Substitutions in a minibinder against a J domain-containing protein

A proline at the start of a helix, with nonpolar side chains just beyond it and charged ones on either side, marked the binding site on the target, a J domain-containing protein from a Myxococcales bacterium. A 78-residue minibinder was varied against this site, and each candidate was made from the running best and compared with it. All structures and binding outcomes were computed, and none was measured.

Target sequence, possibly one domain of the protein: MSADWRTAVLRVAQRLDQLNYFQLLNLKQDASGTEIRGGFRRLAQHYHPDRLGGMDDPELHQAVSAIYRRITEAYSTLRNPITKAAYIEGLEGGELRLDTGKVRSRSLARKKAEEPGKTEAGKRHYQAALAALEKGDLRAAKSEIRSALLFERDEPGFQALLKRIESG

Starting binder sequence: MRKVDYKGMTIAEFLREESEYQGIPLDEDFFESIEKLSPKFKKRVKEEVEEQAAMEGWSEEEFKEMVEKLKEYLKSKQ

Predicted complex (target, then binder):
Amino acid sequence: MSADWRTAVLRVAQRLDQLNYFQLLNLKQDASGTEIRGGFRRLAQHYHPDRLGGMDDPELHQAVSAIYRRITEAYSTLRNPITKAAYIEGLEGGELRLDTGKVRSRSLARKKAEEPGKTEAGKRHYQAALAALEKGDLRAAKSEIRSALLFERDEPGFQALLKRIESG
Amino acid sequence: MRKVDYKGMTIAEFLREESEYQGIPLDEDFFESIEKLSPKFKKRVKEEVEEQAAMEGWSEEEFKEMVEKLKEYLKSKQ
Repeated sequence: MSADWRTAVLRVAQRLDQLNYFQLLNLKQDASGTEIRGGFRRLAQHYHPDRLGGMDDPELHQAVSAIYRRITEAYSTLRNPITKAAYIEGLEGGELRLDTGKVRSRSLARKKAEEPGKTEAGKRHYQAALAALEKGDLRAAKSEIRSALLFERDEPGFQALLKRIESG
Repeated sequence: MRKVDYKGMTIAEFLREESEYQGIPLDEDFFESIEKLSPKFKKRVKEEVEEQAAMEGWSEEEFKEMVEKLKEYLKSKQ
């Protein structure tokens, strides 16, 4: 019972950087202010750090704290009309968090893609394959991902993308 | 909190009305800065403000926070 909850918490914590504020609160982007407030209250109770008490589980404590901070950040942003408007503006450019602009949409898109690979050449070809897919150019996407595999044949992320492209 | 229909009001008009109601003074330099915001951003804020006003309006604390965030946003765009 608590082991299932622990596994779920750790999984959520690992994905925090891949979710926008609405997704973090389990809301659609057109959520009303009432829905935003209700969503936050439910999650805040679920992930409240005090529920851990004196438990000797540093990994779980870190995960719960990270989730709680992120949902609080999401709520603080979405409950205010000004910061919500600014957030949606940045979200249209690929920013998952309201930031002062030091981390722009290119960096966010790179992080969102979960950049597989260890070599610069492999990473470059992988990103080119993704860009080709967004344009619908399957021939270019296949060529680029095969080039990525020349540098890192065993990289699971590269192999998975090739398989997706070849499956059509 | 009061329910007010702000449809047809600009963001500046809304802020003047709410500032007077809440008793929280805003100076003319602030209102002039608002006119420099992009039309797209102003439209988005207007939509959010209208939704909130139709439902619950703002407490004094919520209004102060909204003004603070708008000042911060304006500063970030200078």

The starting binder laid its third and fourth helices across that proline, Pro81, and the target's nearby Ile82, Ala85, Ala86 and Ile88. Salt bridges reached target Arg37, Arg79, Lys84 and Glu92.

The first candidate carried Lys40Asp in the binder's third helix and came out far behind the starting design in the prediction. Lys40 had formed a salt bridge with target Glu92, whereas the variant could not be placed on the target with confidence. Aspartate would set one negative charge near another, a plausible cause, although there were no reliable new contacts to confirm it.

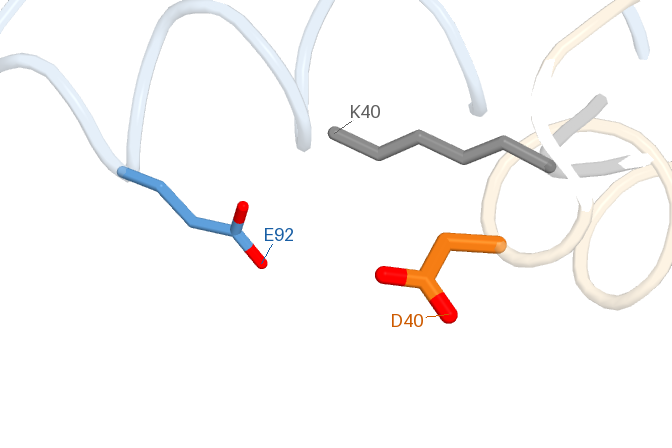
Lys40Asp beside target Glu92, with the old side chain in gray, the new one in orange and the target in blue. Each close-up shows one of several predicted models, with close polar atoms joined by dashes; the description keeps to bonds found in a majority of the models.

Lys69Ser, in the fourth helix, improved predicted binding and was carried forward. The lysine had rested against target Asn80, Ile82 and Thr83. Serine kept the contact with Ile82 and formed a hydrogen bond to Asn80, while binder Val49 settled against target Pro81. A small polar side chain may have let the binder sit more snugly at the start of the target helix.

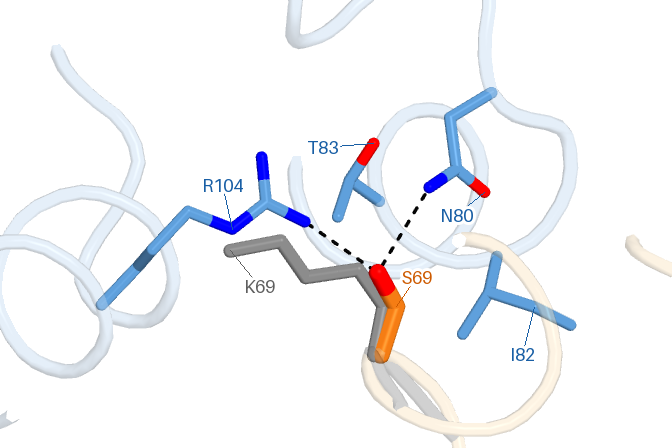
Lys69Ser with target Asn80, Ile82 and Thr83, the old binder overlaid on the new pose.

With Glu56Pro in the third helix, predicted binding was essentially unchanged, and the substitution was not kept. The glutamate's salt bridge to target Arg37 disappeared, and proline made no lasting contact. Elsewhere, binder Gln52 gained packing against target Pro81, as did binder Tyr73 against target Glu89. Either these gains offset the loss or the bridge had contributed little.

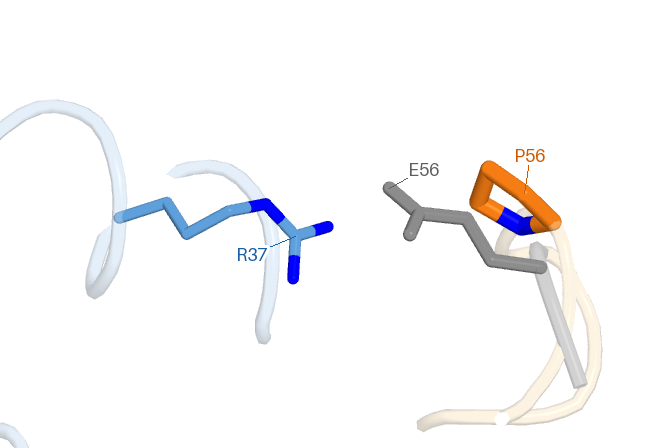
Glu56Pro shown with target Arg37.

Glu51Leu, also in the third helix, was expected to reduce affinity and was set aside. The glutamate had lain against target Ser32 and hydrogen-bonded to the backbone of Gly33. Leucine preserved only the Ser32 contact, since its side chain cannot form hydrogen bonds. A new hydrogen bond between binder Glu56 and target Thr34 apparently did not make up the difference.

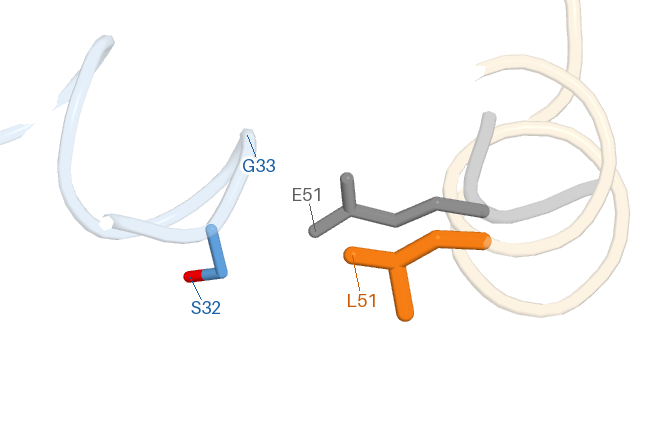
Glu51Leu next to target Ser32 and Gly33.

The next candidate combined Gln52Tyr and Met55Glu in the third helix with Trp58Phe in the following loop. It came out ahead in the prediction and became the running best. All three original residues had only grazed the target. Tyr52 now fitted against target Gly33, Arg79, Pro81 and Lys84 and hydrogen-bonded to the backbone of Leu78. Glu55 contacted target Gly33 and formed hydrogen bonds to the backbone of Gly33 and Thr34, while Phe58 leaned on target Pro81.

Tyrosine offers a broad ring with a polar tip, and a carboxylate suits the free backbone NH groups at the start of a helix, where target Gly33 and Thr34 lay. Both features may have helped, but the gain could not be assigned to any one of the three substitutions.

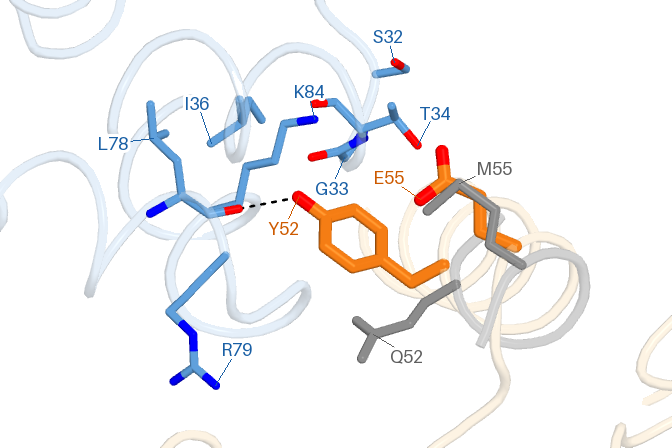
Gln52Tyr and Met55Glu among target Gly33, Thr34, Leu78, Arg79 and Lys84.

Glu48Phe in the third helix and Glu62Ile in the fourth were together predicted to boost binding, and both were carried forward. Glu48 had contacted target Pro81 and Lys84, forming a salt bridge with the latter. Phenylalanine gave up the bridge but extended the packing to Ala85 and Ile88. Ile62 lay against target Arg79, which Glu62 had scarcely reached. Binder Tyr52 no longer packed against target Lys84, though it was hydrogen-bonded to it in this design. Covering more nonpolar surface, including the hydrocarbon stems of lysine and arginine, probably outweighed the lost charge pair, but the share of each substitution was not resolved.

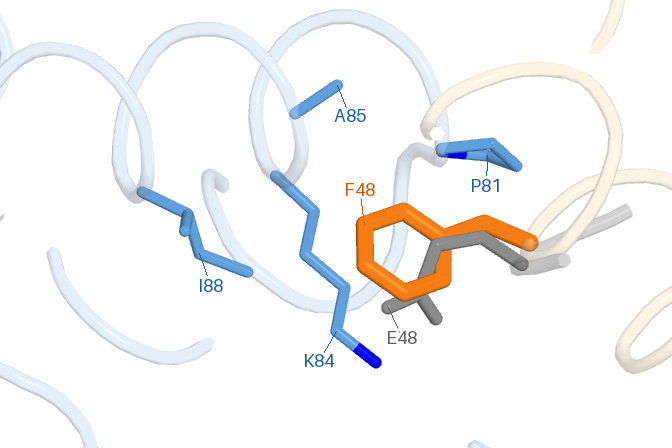
Glu48Phe with target Pro81, Lys84, Ala85 and Ile88.

Phe41Tyr, in the third helix, sharply reduced predicted binding and was rejected. Phe41 had covered target Ala85 and Ala86, and the tyrosine variant yielded no dependable model of the complex. The two side chains differ only by a hydroxyl group, so the result suggested that this spot lacked either room for that group or a suitably placed hydrogen-bonding partner.

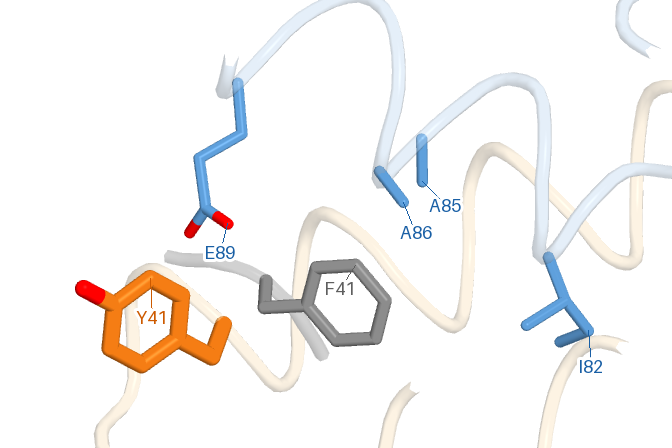
Phe41Tyr near target Ile82, Ala85, Ala86 and Glu89, the variant overlaid on the earlier design's pose.

A candidate with Lys77Asn, near the end of the fourth helix, finished about level with the running best in the prediction and was not adopted. The lysine's salt bridge to target Glu89 was lost, asparagine found no stable partner, and binder Tyr73 stopped packing against Glu89. The bridge appeared dispensable, as charge pairs at the edge of an interface often are.

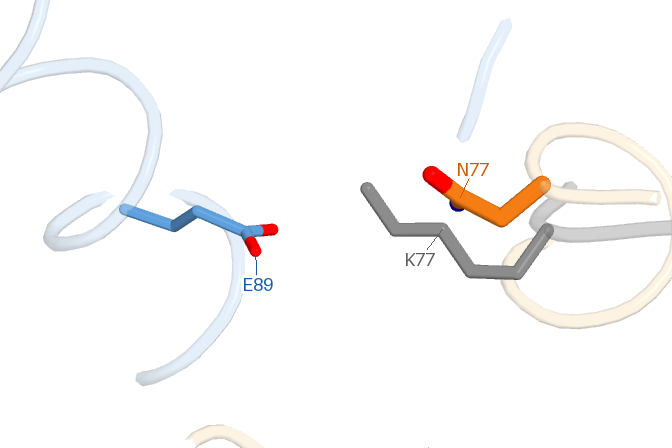
Lys77Asn shown with target Glu89.

Phe48Asp in the third helix, paired with Met66Phe in the fourth, fell far behind in the prediction and was discarded. Aspartate contacted target Pro81 and Lys84 and restored the salt bridge to Lys84, but it did not reach Ala85 or Ile88. Phe66 met target Pro81 and Ile82, as methionine had. Binder Arg44 also lost its contact with target Ala85, Val49 its contact with Pro81, and Glu55 its hydrogen bond to Gly33. Removing the ring at position 48 was a likely cause, although extra bulk at position 66 could have contributed.

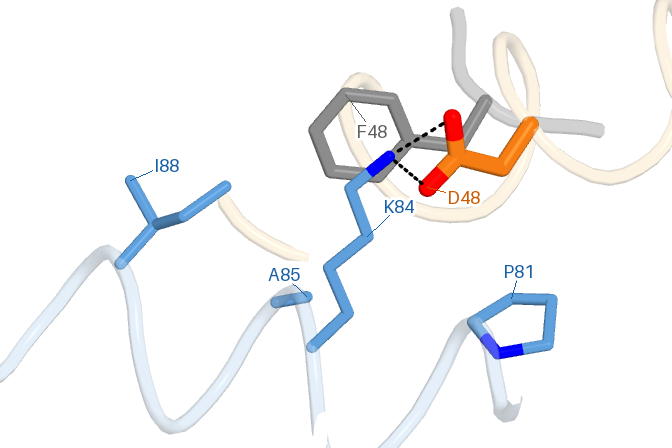
Phe48Asp facing target Pro81, Lys84, Ala85 and Ile88.

Ile11Leu in the first helix together with Phe48Glu was expected to reduce affinity greatly, and the running best stood. Neither residue at position 11 made a persistent contact with the target. Glutamate at position 48 kept target Pro81 and bridged to Lys84 but gave up Ala85 and Ile88. Binder Val45 also came away from target Ile82, and binder Phe58 from Pro81. This pointed more directly to the value of Phe48, though an effect of Leu11 on the binder's fold could not be excluded.

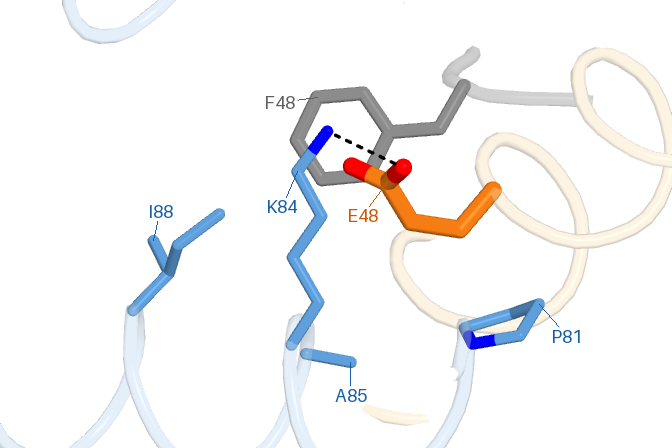
Phe48Glu beside target Pro81, Lys84, Ala85 and Ile88.

Lys77His left predicted binding about the same, so lysine was retained. Histidine, shorter and mostly uncharged at neutral pH, merely brushed target Glu89 where lysine had formed a salt bridge. The result agreed with the asparagine candidate in suggesting that little depended on this bridge.

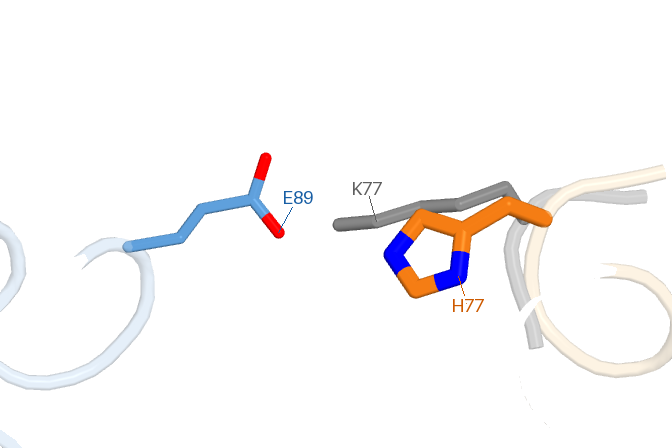
Lys77His next to target Glu89.

When Arg44Lys and Phe48Glu were introduced together in the third helix, predicted binding was much reduced, and neither was kept. Lys44 still lay against target Ala85 and Ile88 but lacked the arginine's salt bridge to Glu92. Glu48 again exchanged contact with Ala85 and Ile88 for a bridge to Lys84. Binder Val45, Phe58 and Tyr73 lost their packing against target Ile82, Pro81 and Glu89, respectively. Because Phe48Glu had already accompanied a large predicted loss, any separate cost of Arg44Lys remained uncertain.

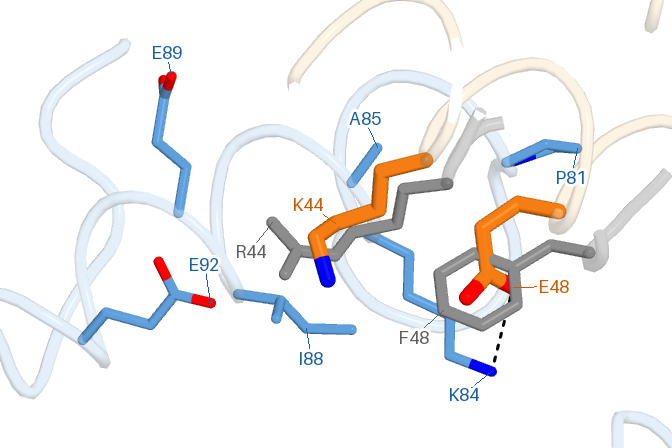
Phe48Glu and Arg44Lys with target Pro81, Lys84, Ala85, Ile88 and Glu92.

Phe48Trp with Tyr52Asn was predicted to diminish binding severely and was rejected. Between them, the original rings had covered target Gly33, Arg79, Pro81, Lys84, Ala85 and Ile88, with Tyr52 hydrogen-bonded to Lys84 and the Leu78 backbone. No trustworthy bound arrangement emerged for the variant. Tryptophan may have been too large, or asparagine too short to stand in for tyrosine, but the two explanations could not be separated.

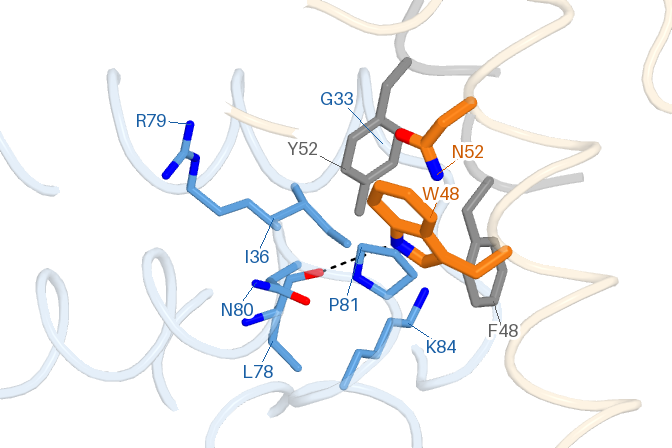
Phe48Trp and Tyr52Asn among target Gly33, Leu78, Arg79, Pro81 and Lys84.

Another candidate carried Arg44Met, Val49Trp and Glu51His, all in the third helix, and came out far behind in the prediction, leaving the running best in place. Methionine preserved the arginine's packing against target Ala85 and Ile88 but could not bridge to Glu92. Despite its size, tryptophan only skimmed target Pro81, against which valine had fitted. Histidine lost the glutamate's faint contacts with target Ala31, Ser32, Gly33 and Lys84. The missing charge pair and a poorer fit at the proline were both plausible causes.

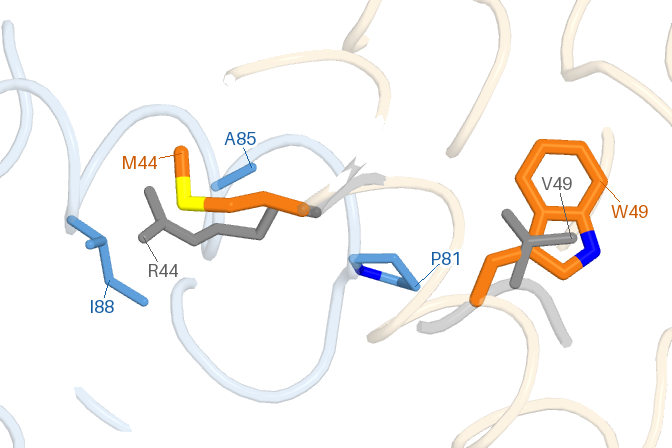
Arg44Met and Val49Trp with target Pro81, Ala85 and Ile88, the old binder overlaid on the new pose.

Glu51His combined with Ser69Pro and Lys77Arg reduced predicted binding by a wide margin and was not carried forward. Here His51 rested on target Ser32, which glutamate had only brushed, and Arg77 maintained the salt bridge to target Glu89. Pro69 contacted target Thr83 in place of the serine's hydrogen bond to Asn80 and packing against Ile82. Binder Glu65 gained a backbone hydrogen bond to Asn80, but binder Phe58 and Tyr73 lost their packing against Pro81 and Glu89. The proline was the likeliest cause, since it also tends to distort a helix, though it was not tested alone.

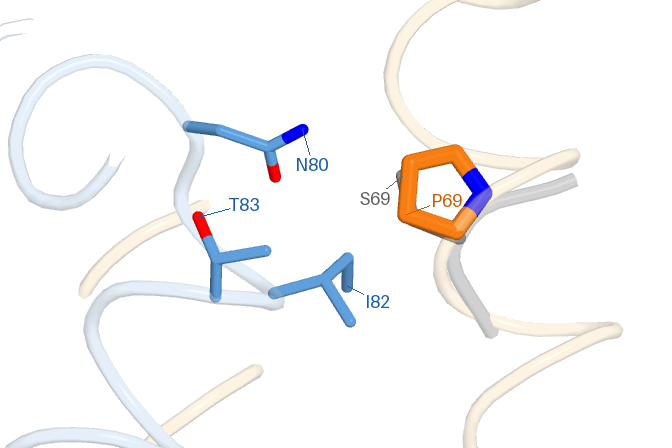
Ser69Pro with target Asn80, Ile82 and Thr83, the old binder overlaid on the new pose.

Lys40Gln in the third helix, with Glu72Arg and Tyr73Phe in the fourth, was expected to reduce affinity greatly and was set aside. Lys40 had bridged to target Glu92, and Glu72 had made no consistent contact. Tyr73 had lain against target Ala86 and Glu89 and hydrogen-bonded to the latter. The variant's position on the target was too uncertain for new contacts to be read. Removing both the lysine's charge and the tyrosine's hydroxyl may have cost the binder its hold on the acidic end of the site.

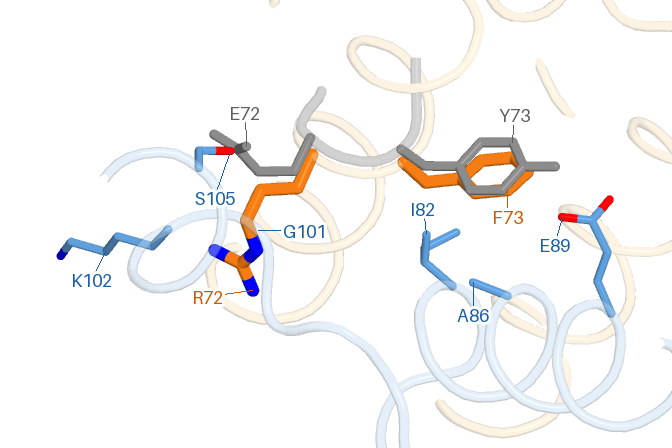
Tyr73Phe and Glu72Arg near target Ile82, Ala86 and Glu89, the variant overlaid on the earlier design's pose.

The best design overall carried Glu48Phe, Gln52Tyr, Met55Glu, Trp58Phe, Glu62Ile and Lys69Ser. It came out far ahead of the starting binder in the prediction, and its interface was modelled with confidence.

Final binder sequence: MRKVDYKGMTIAEFLREESEYQGIPLDEDFFESIEKLSPKFKKRVKEFVEEYAAEEGFSEEIFKEMVESLKEYLKSKQ

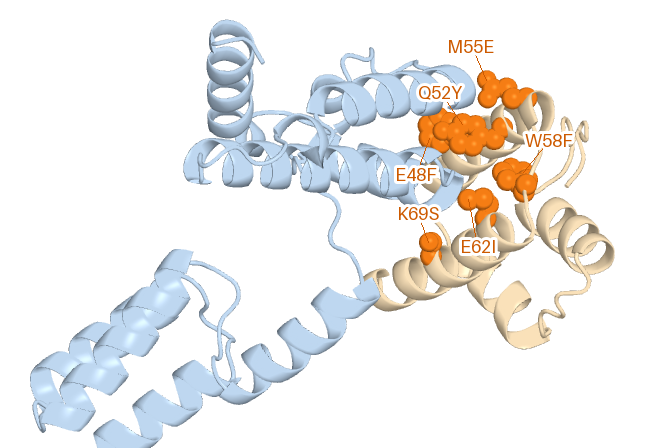
The whole final complex, with the target in pale blue, the binder in pale orange and the side chains that differ from the start as orange spheres.

Taken together, the predictions favored close nonpolar coverage of target Pro81, Ile82, Ala85, Ala86 and Ile88. The binder supplied this with phenylalanines at positions 41 and 48, supported by Val45, Val49, Phe58, Met66 and Leu70, and a small hydrogen-bonding serine at position 69 suited target Asn80. Tyrosine at position 52 and glutamate at 55, both engaging target backbone, and isoleucine at 62 against target Arg79 were favored as parts of combined substitutions. At the acidic end, the preferred designs kept binder Lys40 and Arg44 opposite target Glu92 and binder Tyr73 on Glu89, whereas the salt bridges from binder positions 56 and 77 each appeared optional.

Single substitutions argued against aspartate at binder position 40, tyrosine at 41 and leucine at 51. With less certainty, because they came in combinations, the predictions also disfavored an acidic residue at 48, tryptophan at 48 or 49, asparagine at 52, proline at 69 and the removal of polar partners for target Glu89 and Glu92 at positions 40, 44 and 73.